The target was the bacterial flagellar secretion chaperone FliS.

Target sequence: MDNYKSIQIETATPERLLLMLYDGAIRFLNVAIQAIEDKQIETTHNNLLKAEAIIIELMSVLNFEVGGEISKNLFSLYDFMYRHLVQANIKKDADMVREVVGLLSDLRKTWAEAAIIAGQMRKDGKLGEQPGPTTGAITFAG

Starting nanobody, numbered sequentially along the chain: QVQLQESGGGLVQPGGSLRLSCAASGTIISNNVMGWYRQAPGKERELVASIFRLGTAFYAESVEGRFTISRDNVKNTLYLQMNSLKPEDTAMYYCRDYNSDSWGQGTQVTVSS

A model of the two together, with the target as the first chain:
Amino acid sequence: MDNYKSIQIETATPERLLLMLYDGAIRFLNVAIQAIEDKQIETTHNNLLKAEAIIIELMSVLNFEVGGEISKNLFSLYDFMYRHLVQANIKKDADMVREVVGLLSDLRKTWAEAAIIAGQMRKDGKLGEQPGPTTGAITFAG
Amino acid sequence: QVQLQESGGGLVQPGGSLRLSCAASGTIISNNVMGWYRQAPGKERELVASIFRLGTAFYAESVEGRFTISRDNVKNTLYLQMNSLKPEDTAMYYCRDYNSDSWGQGTQVTVSS
């Protein structure tokens, strides 16, 4: 009768793993913005490269077989962000970096909402088997 | 079947170092998202560090600058190098493979004077 007191274990859902990547990229980009304004060229370069690497990680987890058009659209958007940051680095243009921060922040918000919806649907059990609209677009299974 | 076996825990003084190992079988970890978690008595299990497919690593704020996650693809082993250990780092440490959603059994780290 004490089975309801089972161990509470925090798990990382696909949405949570994506949020980690988004938060990391946004953090590096914010450092880069400040470094551009302070004319710290090495810090700018290093932090933009770190954010670019995270964008490549994001591209690597796209599931085109299951995600279809959503995965294609995300790939195109990530490709734009990557190329935009390369140009921002060449031009040392903080406004271009801020544009990418805005896009990542909007996407993060969408994934956070998807995580809430998926959690509620699982709790209700009734809508249960249907993933959120973008859940099938990603896989960490390799 | 994926199996993860942690080792390297123990008793250490504050300021000391330990290196945790997580030997994996049934998967090739070089392409996986892998993580280290810890659980202190009376607390929820928390993420300590993770490493993504292409080598990007993340750390909890409380350990950043002190801990380093890495892997050895030849030995198929995940590592956590823990430096400048504090009593607050005392916990059971678990290895996780996100690709298979597998956990190890844990290794105890105790930091006490």

All structures and binding changes described here were computed, not measured.

## Candidate 1: R53F

R53F probably left the binder holding the target less tightly than the starting template did. Arg53 in CDR2 had hydrogen-bonded to the backbone of target Ser60, which a phenyl ring cannot do. The variant could not be placed reliably, so that explanation remained an inference.

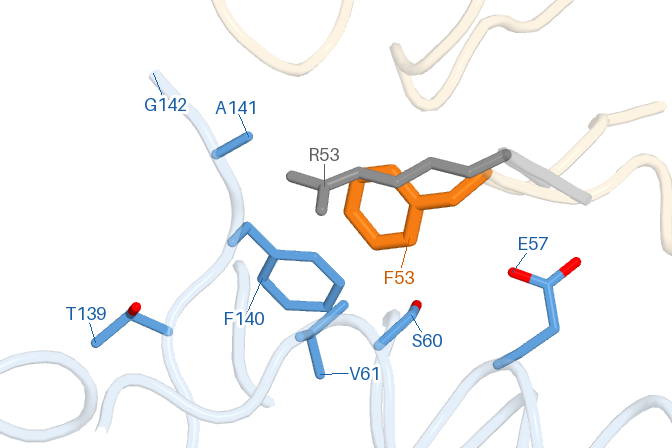
R53F near target Glu57, Ser60 and Val61, with the old side chain gray, the new one orange and target residues blue. The close-ups each come from a single predicted structure, whose polar contacts are dashed; the description keeps to bonds found in a majority of the models.

## Candidate 2: G55N+N99R

With G55N+N99R, predicted affinity improved, and this became the template. Position 55 in CDR2 kept its backbone hydrogen bond to target Glu57, and position 99 in CDR3 still lay against target Ala141. Elsewhere, binder Tyr37 gained contacts with target Thr11 and Ala12, and binder Phe52 reached Glu57. Neither replacement could be credited alone.

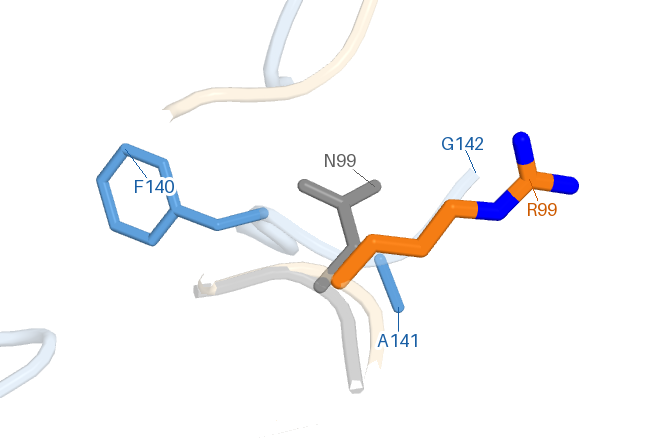
N99R beside target Phe140, Ala141 and Gly142, with the old binder superposed on the new pose.

## Candidate 3: F52W

F52W was flagged for lower predicted affinity. The CDR2 tryptophan kept the phenylalanine's contacts with target Leu17, Leu21, Glu57 and Phe140 and added Val61, but binder Tyr37 left target Thr11. The larger ring may have disturbed the neighboring fit.

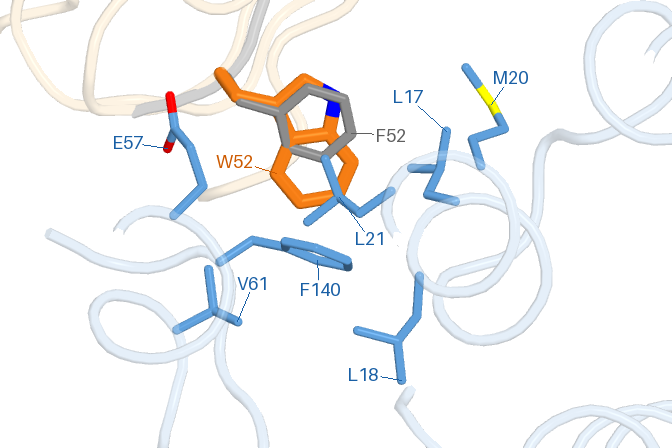
F52W among target Leu17, Leu21, Glu57, Val61 and Phe140.

## Candidate 4: V33A+R99N

The V33A+R99N form gripped the target less tightly in the model. Val33 in CDR1 had rested against target Phe140, which the shorter alanine only grazed, while Asn99 still met target Ala141. The binder shifted, its Arg96 gaining contacts as its Tyr37 and Leu47 lost theirs. Reduced nonpolar packing may have contributed.

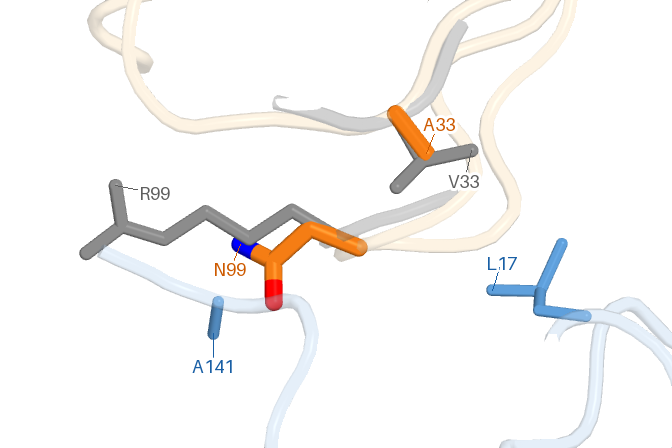
V33A+R99N with target Leu17 and Ala141, the old binder superposed on the new pose.

## Candidate 5: F58Y

In the F58Y variant, predicted recognition was far poorer than in the template. Phe58 in CDR2 had lain against target Met20 and Leu21. No dependable pose emerged, but the added hydroxyl was plausibly hard to accommodate on this nonpolar surface.

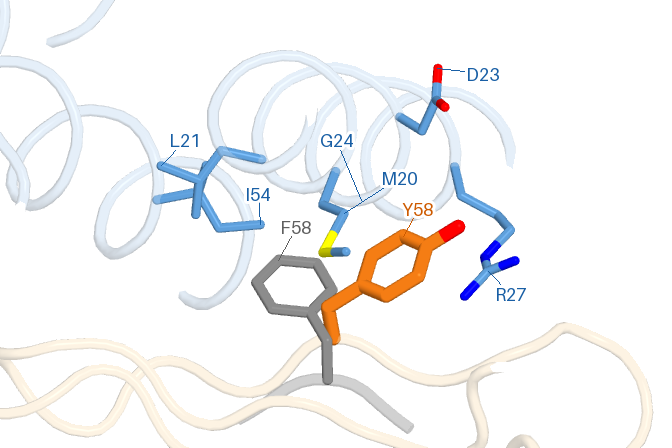
F58Y near target Met20, Leu21, Gly24 and Ile54.

## Candidate 6: F58M

Tighter binding was computed for F58M, which became the template. Methionine kept target Leu21 but gave up Met20. As the binder moved, its Leu54 reached target Ser60, while its Tyr37 and Leu47 lost contacts. A flexible nonpolar chain may have fitted better than a rigid ring, though the contacts alone did not explain the gain.

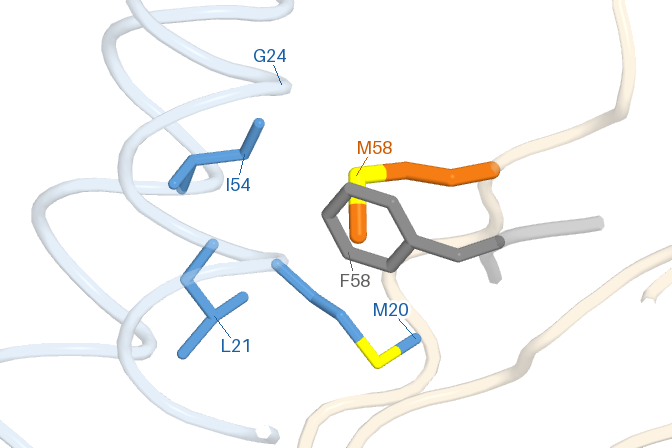
F58M near target Met20, Leu21, Gly24 and Ile54.

## Candidate 7: S50D+L54I

S50D+L54I probably left the binder attached far less tightly. In CDR2, Leu54 had touched target Ile56, Glu57 and Ser60, whereas isoleucine touched only Glu57 and lost the backbone hydrogen bond to it. Binder Thr56 also let go of Glu57. Branching near the backbone may have distorted the loop, and Asp50 put a charge near nonpolar target Met20; either could have been costly.

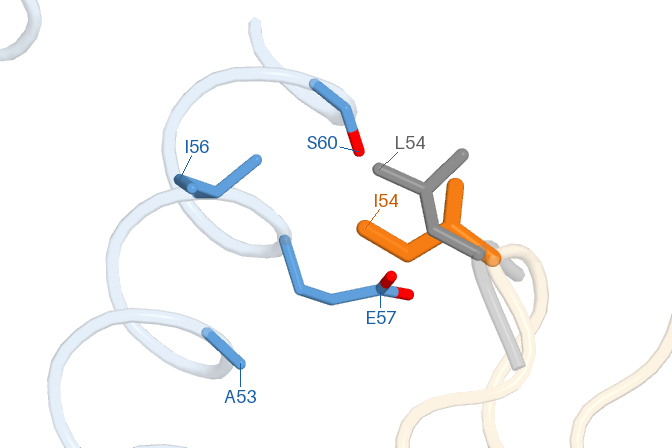
L54I beside target Ala53, Ile56, Glu57 and Ser60.

## Candidate 8: S100G

With S100G, predicted affinity worsened sharply. Neither serine nor glycine at this CDR3 position touched the target consistently, and binder Leu47, Phe52 and Met58 actually gained nonpolar contacts. The contacts did not account for the decline.

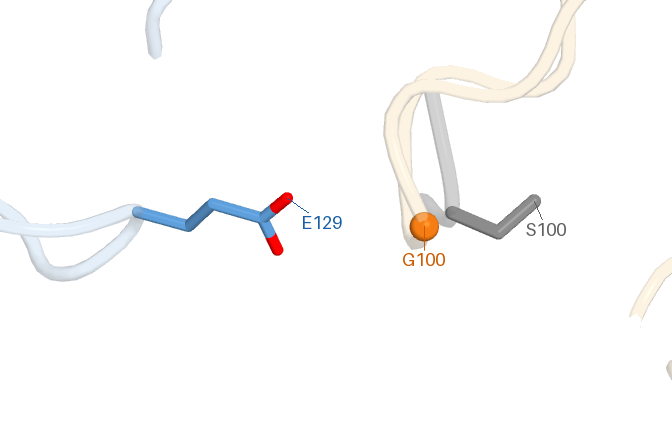
S100G with target Glu129.

## Candidate 9: L54F+Y59W

L54F+Y59W registered about the same predicted affinity, and the template was retained. Phe54 reproduced leucine's packing on target Ile56, Glu57 and Ser60, along with its backbone hydrogen bond. Position 59 in CDR2 remained peripheral, brushing target Met20 instead of Arg27. The pose shifted, with gains and losses elsewhere that apparently balanced.

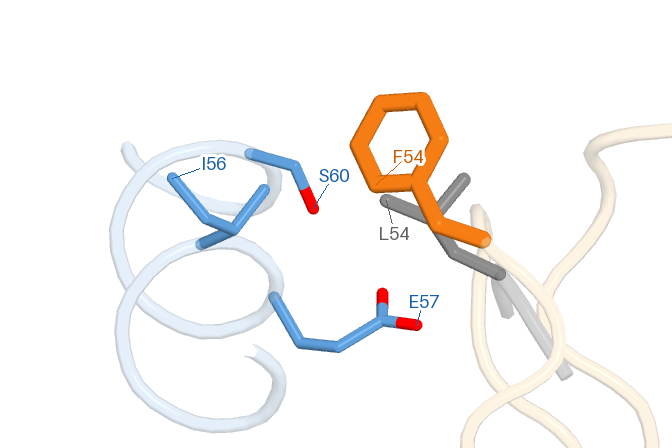
L54F beside target Ile56, Glu57 and Ser60.

## Candidate 10: S50Q

The S50Q form was predicted to grip the target far less tightly. Ser50 had only skimmed target Met20, and the variant had no trustworthy placement. A longer polar side chain may have been unwelcome so close to that nonpolar residue.

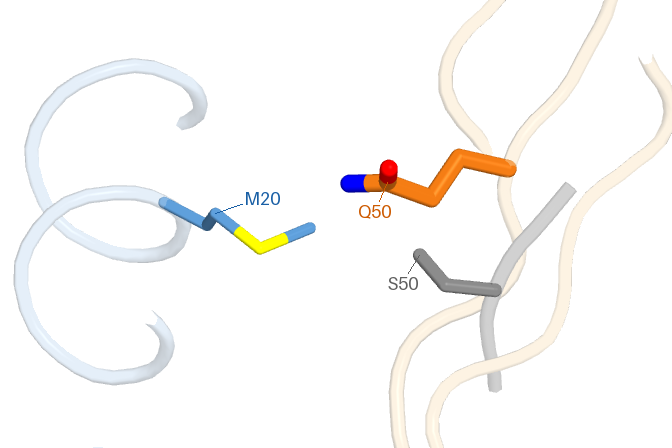
S50Q near target Met20.

## Candidate 11: T56F

In the T56F variant, modelled recognition was poorer than in the template. Thr56 in CDR2 had hydrogen-bonded to target Glu57 through both backbone and hydroxyl. Phenylalanine kept the backbone bond and spread onto target Phe28, Lys50, Ala53 and Ile54. The broader packing apparently did not repay the loss of the hydroxyl's bond.

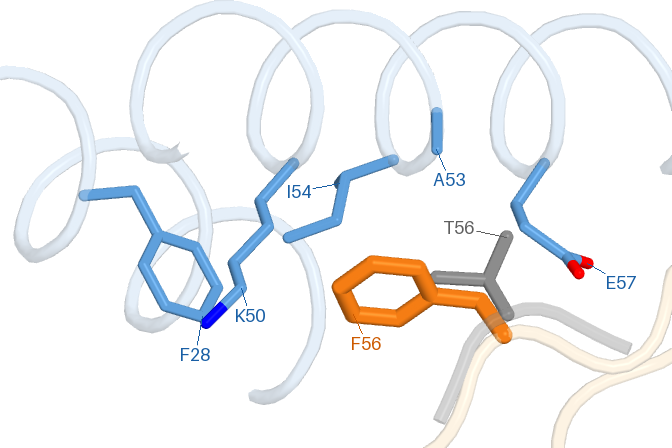
T56F among target Phe28, Lys50, Ala53, Ile54 and Glu57.

## Candidate 12: N32V+V33N

Much weaker binding was computed for N32V+V33N. Position 32 in CDR1 made no lasting contact in either form. Val33 had packed against target Leu17 and Phe140, which asparagine scarcely reached, and binder Phe52 also lost Phe140. A polar amide probably suited this patch poorly, although the replacements were not separated.

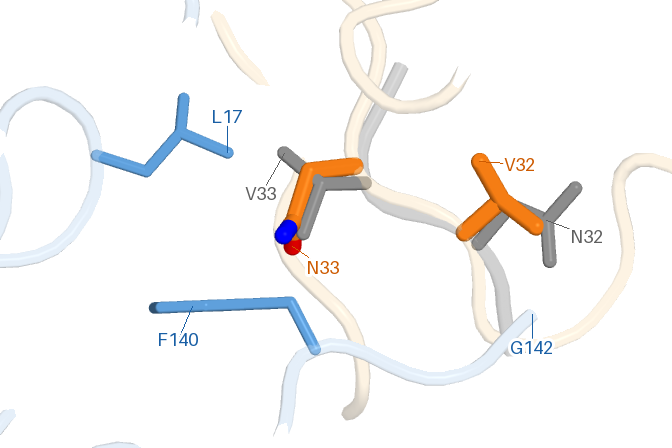
N32V+V33N near target Leu17, Phe140 and Gly142.

## Candidate 13: Y98L+S100G

Y98L+S100G probably left the binder holding the target more tightly, and it became the template. Tyr98 in CDR3 had rested on target Ala12 and Leu17. Leucine packed against Leu17 and Met20 and formed a backbone-to-backbone hydrogen bond with Ala12, while the backbone of Gly100 bonded to target Thr11.

In the shifted pose, binder Phe52 gained target Leu17 and Val61, and binder Arg53 reached target Phe64. Binder Val33 and Phe52 released target Phe140. Since S100G alone had fared badly, leucine may have let the loop settle where glycine became useful, but Y98L was never tested alone.

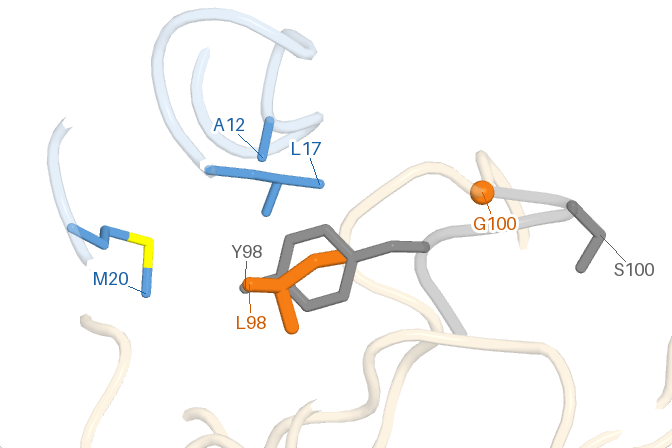
Y98L+S100G near target Ala12, Leu17 and Met20, with the old binder superposed on the new pose.

## Candidate 14: R53T+L98H

With R53T+L98H, predicted affinity fell steeply. Arg53 had packed on target Phe64 and formed a salt bridge with Glu65, an interaction that short, neutral threonine cannot supply. Histidine put a polar ring where Leu98 had met target Leu17 and Met20. Without a reliable pose, both explanations remained tentative.

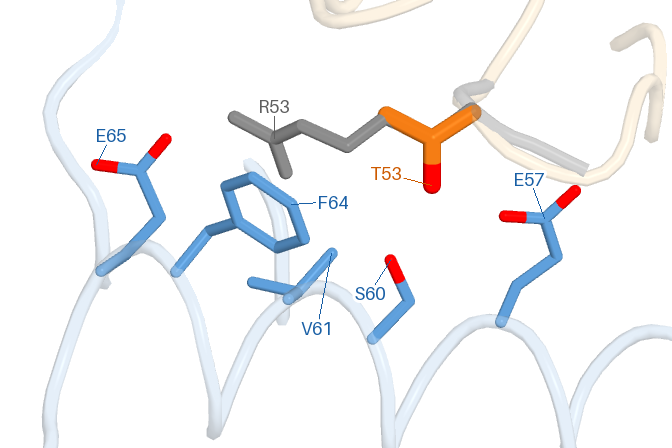
R53T near target Glu57, Phe64 and Glu65, with the variant superposed on the template's pose.

## Candidate 15: M58F+R99N

M58F+R99N was flagged for much lower predicted affinity. Phe58 kept target Met20 and Leu21 and added Ile54. Arg99 had touched target Pro14 and Leu17, hydrogen-bonded to the Ala12 backbone and formed a salt bridge with Glu65; asparagine engaged Phe140 instead. The binder moved, and its Phe52 and Arg53 lost their contacts with target Glu57. Both the lost charge and the restored ring may have mattered.

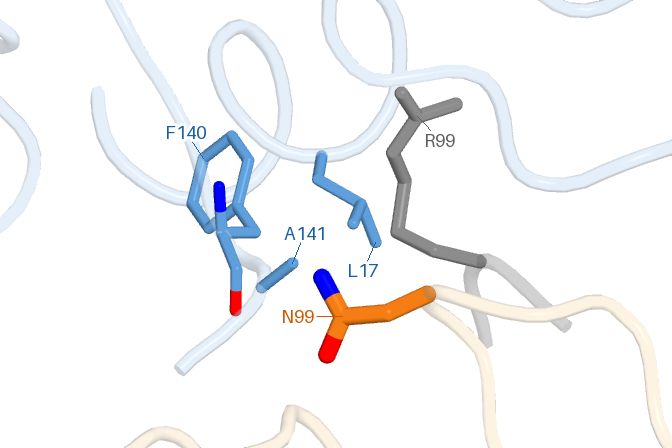
R99N near target Leu17, Phe140 and Ala141, with the old binder superposed on the new pose.

## What the predictions favored

The best design was candidate 13, carrying G55N+F58M+Y98L+N99R+S100G. Its predicted binding was far stronger than that of the starting nanobody, and its interface was modelled with confidence.

Final sequence: QVQLQESGGGLVQPGGSLRLSCAASGTIISNNVMGWYRQAPGKERELVASIFRLNTAMYAESVEGRFTISRDNVKNTLYLQMNSLKPEDTAMYYCRDLRGDSWGQGTQVTVSS

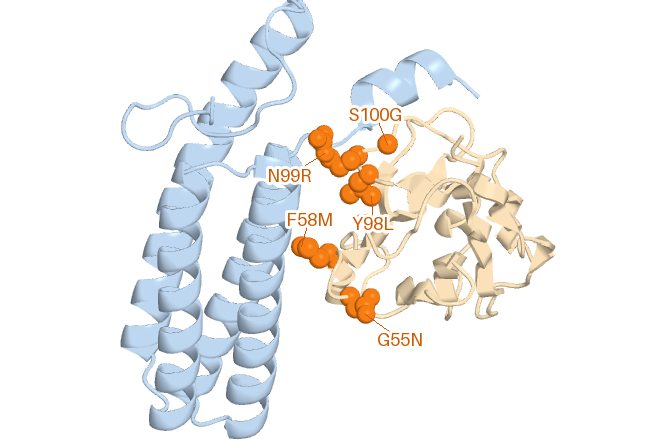
The final complex, with the target pale blue, the binder pale orange and side chains differing from the start as orange spheres.

The predictions favored moderately sized nonpolar side chains on the helical patch of target Leu17, Met20 and Leu21, supplied by binder Val33, Phe52, Met58 and Leu98. Target Glu57 anchored CDR2 through the backbone of binder residues 53 to 56 and the hydroxyl of Thr56, with leucine or phenylalanine acceptable at 54. Binder Arg53 and Arg99 offered long, positive side chains to target Glu65. CDR3 hydrogen-bonded to the target's Thr11 and Ala12 loop, with Gly100 favored only alongside Leu98.

The predictions disfavored tryptophan at binder position 52, aromatic rings at 53, 56 and 58, and glutamine at 50. With less certainty, because these replacements came in pairs, they also argued against Asp50, Ile54, His98, a smaller or polar residue at 33, and loss of Arg99.